# Substitutions on a Nanobody Against a Cupin 2 Barrel Protein

The target is the Cupin 2 barrel domain-containing protein from *Fimbriimonas ginsengisoli*.

Target sequence: MTLLVWRPSEGIAEHVNEEMDVLVVGFAGEGLISIDDENHSVNAGQAILIPKGSKRSILALDGGFSHLNVHQRRKRLMPGLGTDSWKNRVLP

Starting nanobody, with residues numbered sequentially along the chain: QVQLQESGGGLVQPGGSLRLSCAASGDFFRMLTSGWYRQAPGHQRELVAVKLSESNSYYTESVKGRFTISRDNARKMVYLQMNSLKPEDTAVYYCNALVQLDPDDPDDNAYYWGQGTQVTVSS

Predicted complex (target, then binder):
């Protein structure tokens, strides 16, 4: 697990992680998380799964953004359910 | 050293248009994330628009459909086309960019800000 704290306008430029899925859990502020050109807002208490192989970026919005990254090297949790059913979902 | 310089601000009537330009100069490989922020008197600086990638842009809700961000990587320029301007858009507009300095090191990044350009929307 990795803890990240961003000031407003800071973050991680677009890149690809071919090896690991990443669960991003917000605990303060608001982050803009882009996954394959789809933009998602993640607030404190919300989470989003970023599948391996996706293009992703993180941008802290005007209040900054603090989040936890949980990494996992595995097959998708539910193969055969249209492999993207939990992809790009903000979780409460 | 990398520098960002905004231009194109000015006084315009409600409903008018302006195009802001941001020129990046100095020794760097490329721009990564780039965008426009604004600050009105008595307010915190806020995001207006950001180019997250060549195919992906994000806009704050109050400007969607009216403003368009674009980038010309060859000329090292970032633009903000502002249409249907409202008095609420009055602010100093700042260009911002995350810049990759070294082509061989994708983690060698730095943030830069311009000095700002005043946009005033008034009848």
């Amino acid at each position: 697990m990795t803890l990240l704290v961003w000031r407003p306008s800071e973050g991680i430029a677009e890149h690809v992680n071919e090896e690991m899925d990443v669960l991003v859990v917000g605990f303060a502020g608001e982050g803009l998380i882009s996954i394959d050109d789809e933009n998602h807002s993640v607030n404190a208490g919300q989470a989003i799964l970023i599948p391996k192989g996706s293009k992703r970026s993180i941008l802290a919005l005007d209040g900054g953004f603090s989040h936890l990254n949980v990494h996992q090297r595995r097959k998708r949790l539910m193969p055969g359910l249209g492999t993207d059913s939990w992809k790009n979902r903000v979780l409460p | 050293q990398v520098q960002l310089q905004e231009s194109g601000g000015g006084l315009v009537q409600p409903g008018g248009s302006l195009r802001l330009s941001c020129a990046a100069s100095g020794d760097f490989f490329r721009m990564l994330t780039s965008g426009w922020y604004r600050q009105a008197p008595g307010h915190q600086r806020e995001l207006v628009a950001v180019k997250l990638s060549e195919s992906n842009s994000y806009y704050t809700e109050s400007v969607k459909g009216r403003f368009t961000i674009s980038r010309d990587n060859a000329r090292k320029m970032v633009y903000l086309q502002m249409n249907s301007l409202k008095p609420e858009d009055t602010a100093v507009y700042y260009c911002n960019a995350l810049v990759q300095l070294d082509p061989d090191d994708p983690d060698d990044n730095a943030y830069y800000w311009g000095q700002g350009t005043q946009v005033t929307v008034s009848s």

Every structure and every outcome below was computed by a predictive model; none of the binding was measured in the laboratory.

## Design 1: T33Q + S53N + L98H

Together, T33Q, S53N and L98H were predicted to be advantageous against the starting design, and the triple variant became the running best. The clearest change was in CDR2. S53 had hydrogen-bonded to the target's E14; N53 kept that bond, added one to D37 and packed against E14. Asparagine's larger polar side chain probably helped it reach both acids. In CDR1, Q33 made only light contact with S57 and L59, and in CDR3, H98 only grazed G11 and A13. The binder's L52 lost its packing on L59, so the gain was not free.

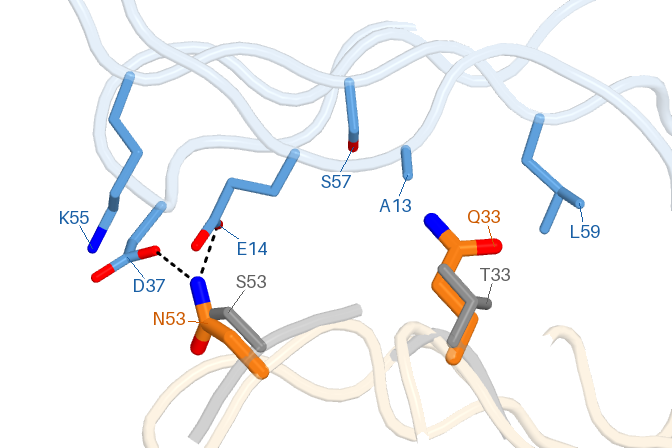
Close-up of S53N and T33Q near the target's A13, E14, D37, K55, S57 and L59, with the old side chains gray, the new ones orange and the target's residues blue. Throughout, dashed lines are the polar contacts of just the one model drawn; a bond that most other predictions lack is treated as absent in the text.

## Design 2: L32V + S55A + Y58T

With L32V, S55A and Y58T, predicted affinity decreased sharply, and the running best stayed in place. In that design, L32 in CDR1 packed on the target's A13, Y58 in CDR2 packed on L32 of the target, and S55 lightly touched D37. The variant gave no reliable bound arrangement, so its new contacts cannot be read. All three side chains became smaller or less polar, and a plausible inference is that too much contact surface was removed at once.

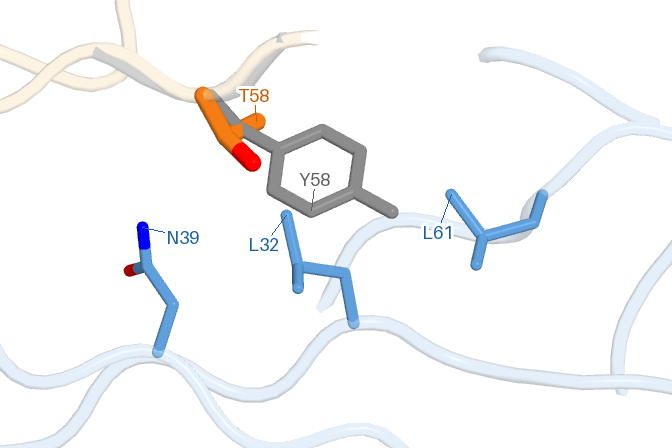
Close-up of Y58T near the target's L32, N39 and L61, with the variant laid onto the earlier design's pose.

## Design 3: N56E + Y111D

The pair N56E and Y111D was predicted to be strongly damaging, so it was not carried forward. N56, in CDR2, had hydrogen-bonded to the target's S34 and N39 while packing on D37. Y111, in CDR3, had packed on E10 and hydrogen-bonded to the backbone of G11. No trustworthy pose emerged for the variant. Both substitutions placed a negative charge beside an acidic target residue, and repulsion is the likely problem.

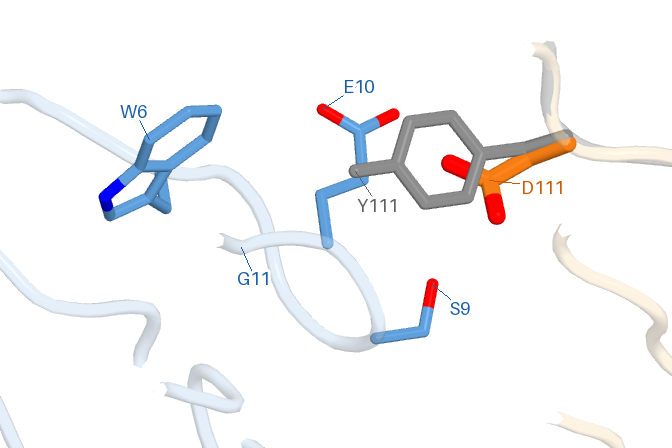
Close-up of Y111D near the target's W6, S9, E10 and G11, with the variant laid onto the earlier design's pose.

## Design 4: L32S + S55R + Y58W

L32S, S55R and Y58W in combination lowered predicted affinity, though not drastically, and the running best was kept. W58 still packed on the target's L32, as the tyrosine had. R55 formed a salt bridge with D37 but also sat close to K55, another positive charge. S32 lost the steady contact with A13, and the unchanged Y111 lost both its packing on E10 and its hydrogen bond to G11. The new salt bridge apparently did not make up for these losses.

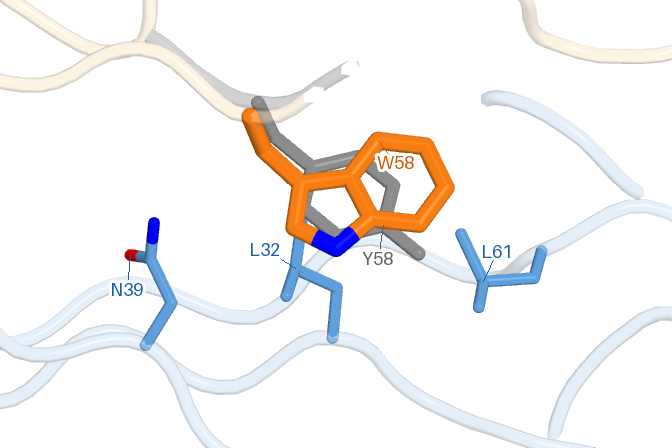
Close-up of Y58W near the target's L32, N39 and L61.

## Design 5: S55L + N56Y

S55L and N56Y, two neighboring substitutions in CDR2, produced a large predicted loss, and the design was set aside. The running best had S55 brushing the target's D37 and N56 hydrogen-bonding to S34 and N39. The model found no dependable placement for the new pair. Swapping two small polar residues for bulkier ones probably disturbed a polar patch, but the separate effects cannot be told apart.

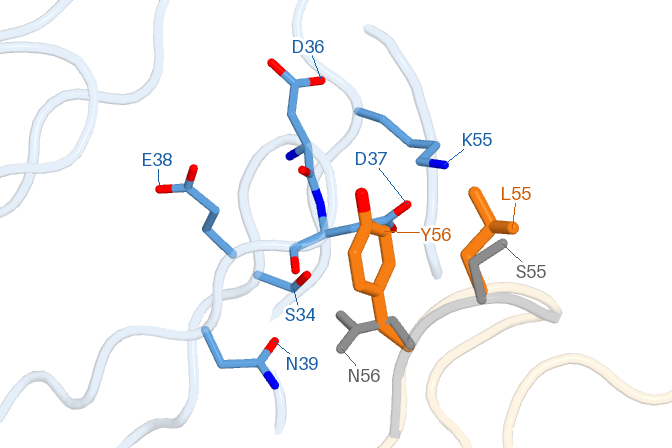
Close-up of N56Y and S55L near the target's S34, D36, D37, E38, N39 and K55, with the variant laid onto the earlier design's pose.

## Design 6: Q33E + Y111H

For Q33E and Y111H, the prediction was a steep fall in affinity, which left the running best unchanged. Q33 had contributed only light contact with the target's S57 and L59, whereas Y111 had both packed on E10 and hydrogen-bonded to the backbone of G11. No reliable pose was available for the variant. Loss of the tyrosine's contacts may be the larger part of the damage, though the contacts alone do not settle it.

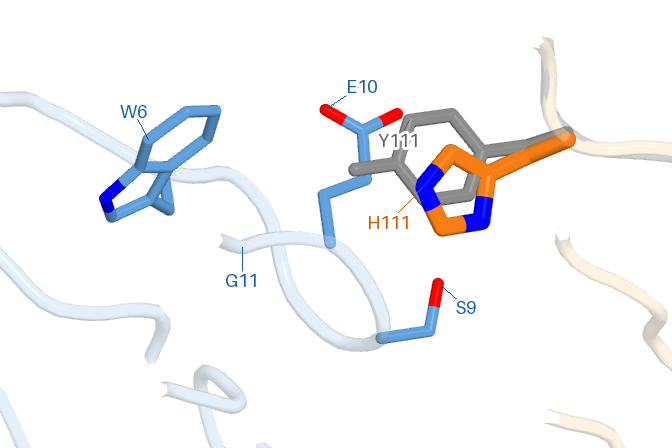
Close-up of Y111H near the target's W6, S9, E10 and G11, with the variant laid onto the earlier design's pose.

## Design 7: L32T + V50I + Y111R

L32T, V50I and Y111R were together predicted to be damaging, and the running best held. The CDR2 change was quiet: I50 packed on the target's L59 just as V50 had. T32 no longer held steady contact with A13. R111 gave up the packing on E10 and the bond to G11, gaining a hydrogen bond to the backbone of S9. The likely reason for the loss is that this one new bond replaced several older contacts.

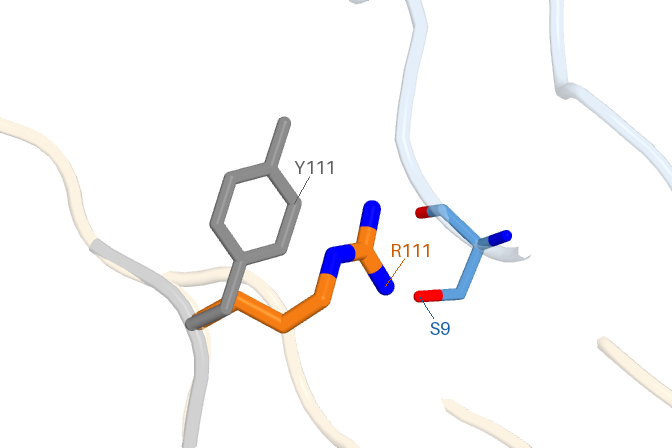
Close-up of Y111R near the target's S9, with the old binder laid onto the new pose.

## Design 8: S34A + Y111I

Predicted affinity increased with S34A and Y111I, and this design became the running best. Position 34 in CDR1 had no steady target contact before or after. I111 kept the packing on the target's E10 but lost the tyrosine's hydrogen bond to the backbone of G11. Meanwhile the unchanged H98 gained a hydrogen bond to the backbone of S9 and packed on E10. The smaller isoleucine may have made room for H98, although the two substitutions were not tested apart.

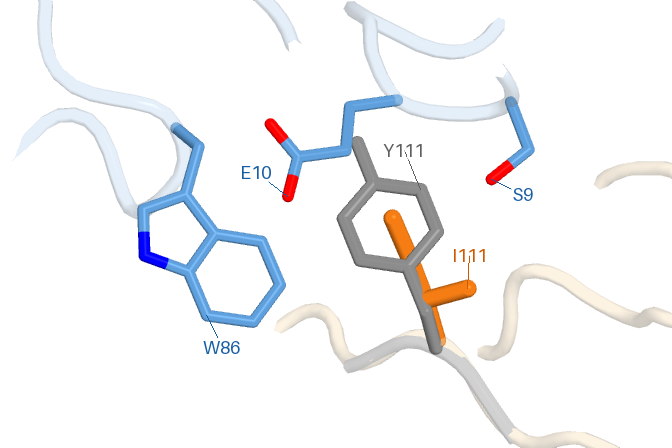
Close-up of Y111I near the target's S9, E10 and W86, with the old binder laid onto the new pose.

## Design 9: S55G + N109R

S55G with N109R was predicted to be damaging, so the running best carried on. In it, S55 hydrogen-bonded to the target's D37; glycine, which has no side chain to offer, lost that contact. In CDR3, N109 had made no steady contact, and R109 gained a hydrogen bond to the backbone of A13. On balance, the new bond did not rescue the design.

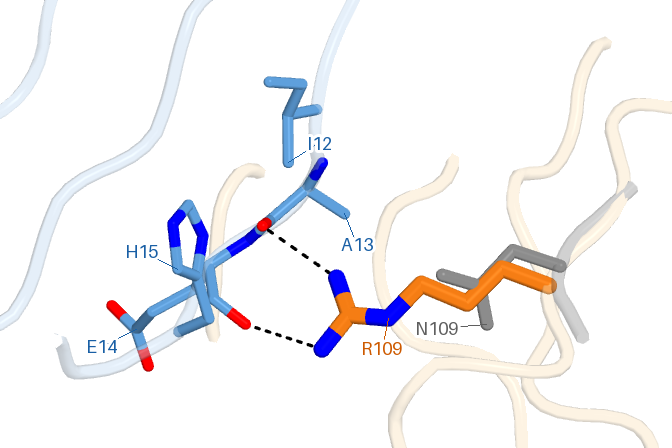
Close-up of N109R near the target's I12, A13, E14 and H15.

## Design 10: L52F + N56D

L52F and N56D, both in CDR2, brought a severe predicted loss and were not kept. L52 had lightly touched the target's L32, S34, N39 and S57, while N56 had bonded to S34 and N39 and packed on D37. The variant's pose was too uncertain to interpret. A negative charge at position 56, next to D37, is a reasonable suspect, but the bulkier F52 could also have contributed.

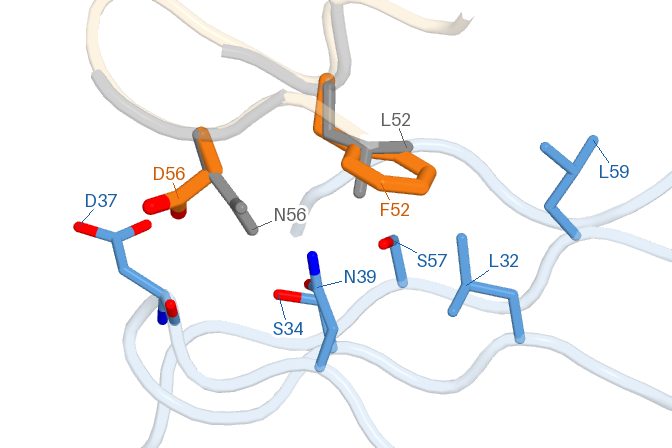
Close-up of L52F and N56D near the target's L32, S34, D37, N39, S57 and L59, with the variant laid onto the earlier design's pose.

## Design 11: Y58H + N109L

Y58H and N109L were predicted to be strongly damaging as a pair, and the running best did not change. Y58 had packed on the target's L32, while N109 had no steady contact to lose. No dependable bound arrangement was found. Histidine is smaller and more polar than tyrosine, so it probably covers a leucine less well.

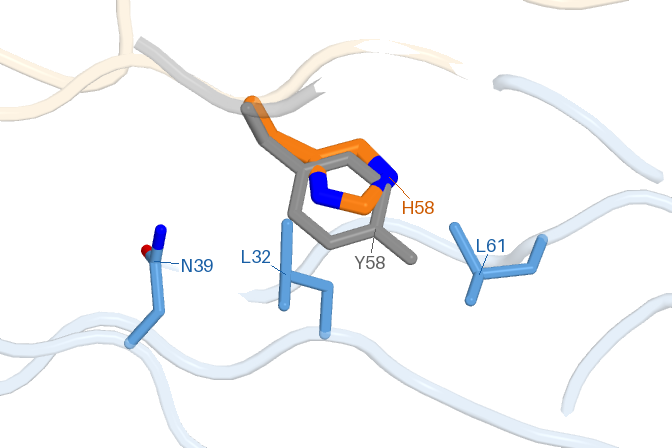
Close-up of Y58H near the target's L32, N39 and L61.

## Design 12: L32K + S55N

L32K and S55N were predicted to be advantageous together, making this the running best. K32 packed on the target's A13, as the leucine had, presumably through the long hydrocarbon part of its side chain. N55 only touched D37 lightly, where S55 had hydrogen-bonded to it. Elsewhere, the unchanged P106 in CDR3 began packing on H15. The gain cannot be assigned to either substitution alone.

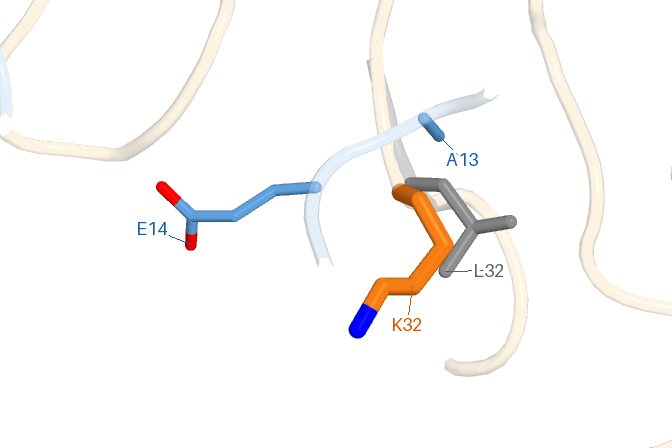
Close-up of L32K near the target's A13 and E14.

## Design 13: N55K + I111P

N55K and I111P sharply reduced predicted affinity, and the running best stayed. K55 touched the target's D37 as lightly as N55 had, so its opposite charge brought no clear new contact. P111 lost the packing on E10. H98 also stopped packing on E10, and P106 left H15. Proline's rigidity may have reshaped the loop, which would fit losses at several CDR3 positions.

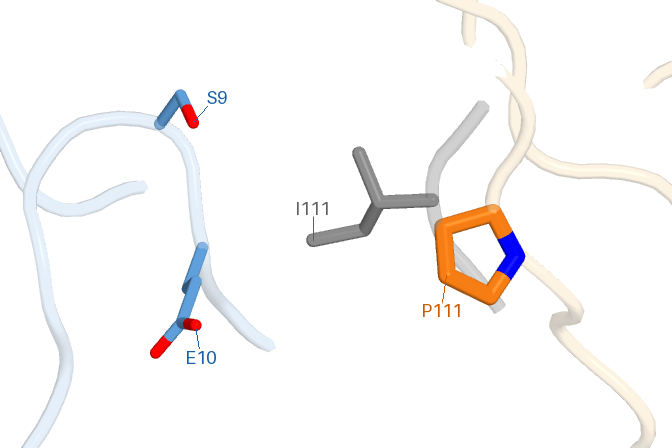
Close-up of I111P near the target's S9 and E10.

## Design 14: N56D + D107L

N56D and D107L led to a large predicted drop, so neither was carried forward. N56 had been hydrogen-bonded to the target's S34 and N39 and packed on D37; D107, in CDR3, had only grazed I12. The model offered no reliable pose. Like charges at D56 and the target's D37 again suggest repulsion, with the contribution of L107 unresolved.

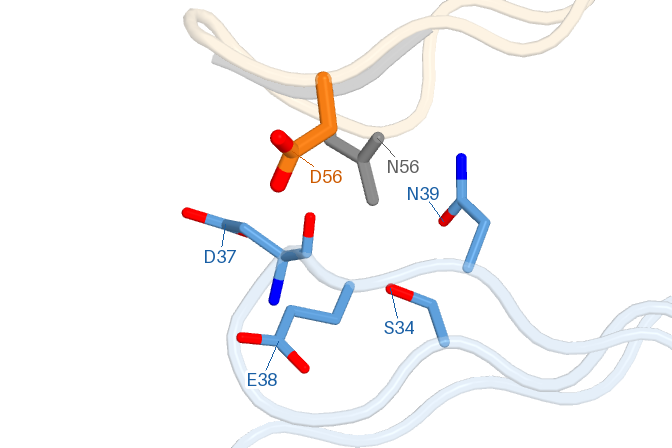
Close-up of N56D near the target's S34, D37, E38 and N39, with the variant laid onto the earlier design's pose.

## Design 15: L52T + Y58I + N96Y

The trio L52T, Y58I and N96Y was predicted to be strongly damaging, and the running best remained. Y58 had packed on the target's L32, L52 had lightly touched L32, S34, N39 and S57, and N96 in CDR3 had grazed S9. With no trustworthy pose, the cause stays open. One possibility is that isoleucine, lacking an aromatic ring, covered L32 less fully than tyrosine.

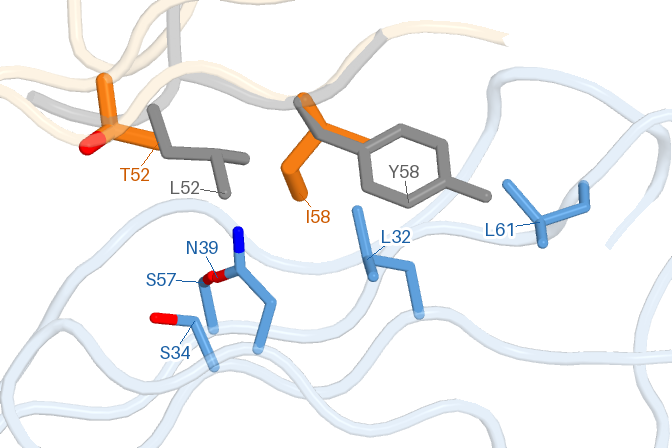
Close-up of L52T and Y58I near the target's L32, S34, N39, S57 and L61, with the variant laid onto the earlier design's pose.

## Design 16: N56R + Y58M + P106Q

N56R, Y58M and P106Q caused a marked fall in predicted affinity and were dropped. Three contact points changed at once: N56 with the target's S34, N39 and D37; Y58 with L32; and P106 with H15. No firm arrangement was predicted. R56 could in principle attract D37, yet any such benefit did not save the combination.

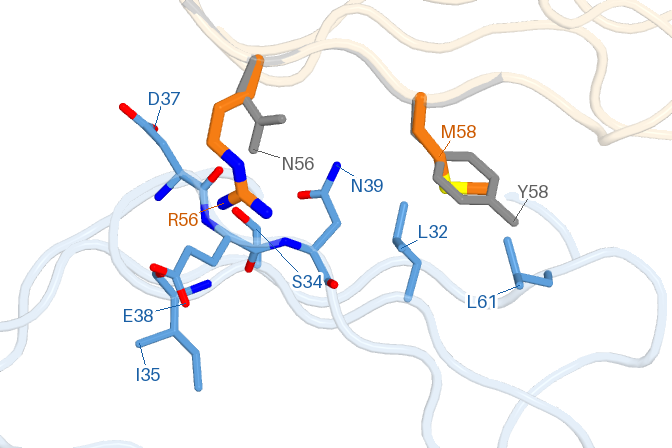
Close-up of N56R and Y58M near the target's L32, S34, I35, D37, E38, N39 and L61, with the variant laid onto the earlier design's pose.

## Design 17: V50A + P106L

V50A with P106L was predicted to be strongly damaging, and the running best was retained. V50 had packed on the target's L59, and P106 on H15. The variant's pose could not be trusted. Alanine offers less nonpolar surface than valine, which may have weakened the cover over L59, but P106L could equally be involved.

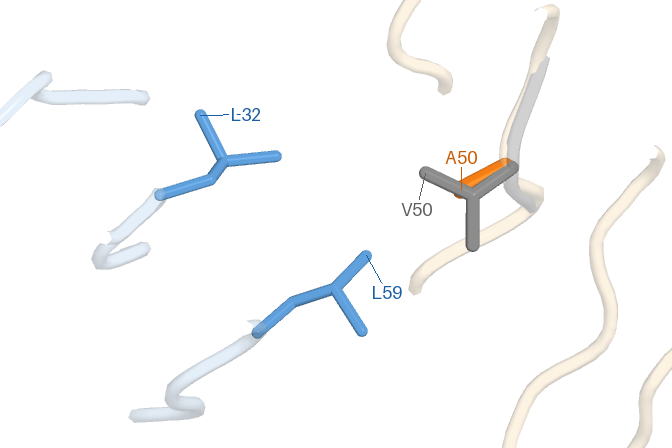
Close-up of V50A near the target's L32 and L59.

## The Overall Best

The best design was L32K + S55N built on the two earlier gains. It differed from the start by L32K, T33Q, S34A, S53N, S55N, L98H and Y111I, and its predicted affinity was far better than the starting design's.

Final sequence: QVQLQESGGGLVQPGGSLRLSCAASGDFFRMKQAGWYRQAPGHQRELVAVKLNENNSYYTESVKGRFTISRDNARKMVYLQMNSLKPEDTAVYYCNAHVQLDPDDPDDNAIYWGQGTQVTVSS

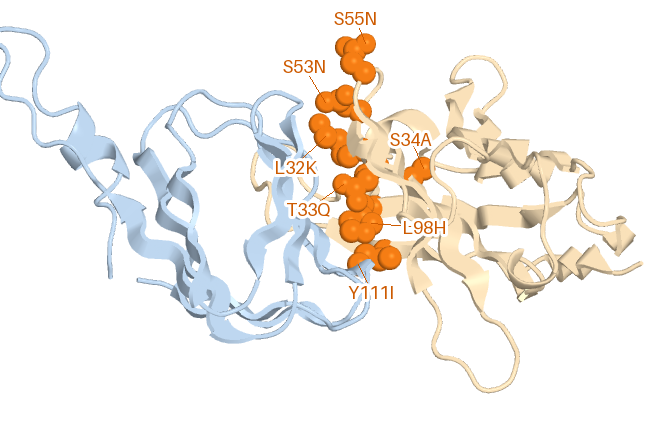
The whole final complex, with the target pale blue, the binder pale orange and the side chains that differ from the start shown as orange spheres.

## What This Target Wants from a Binder

The predictions favored a polar CDR2 center flanked by nonpolar contacts. Asparagine at 56 served S34, N39 and D37 of the target; every design that replaced it, with D, E, R or Y, fared far worse, though always alongside another change. N53 suited E14 and D37. At 55, serine and asparagine appeared in the successful designs, while combinations carrying A, G, L, K or R lost ground, even when arginine formed a salt bridge.

Around that center, Y58 covered the target's L32. Tryptophan kept the packing in a design that was still worse, and the combinations with T, H, I or M did far worse. V50 covered L59; isoleucine preserved this contact, while alanine came with a large loss.

In CDR1, position 32 favored a long side chain, leucine or lysine, against A13; the shorter S, T and V all appeared in losing combinations. In CDR3, isoleucine at 111 and histidine at 98 together engaged E10, while D, H, R and P at 111 accompanied losses. P106 was best left in place beside H15.

The main things to avoid were added negative charge near D37 and E10, and lost nonpolar cover over L32 and L59. Because the substitutions were tested in groups, these are predicted tendencies, not proven rules for single residues.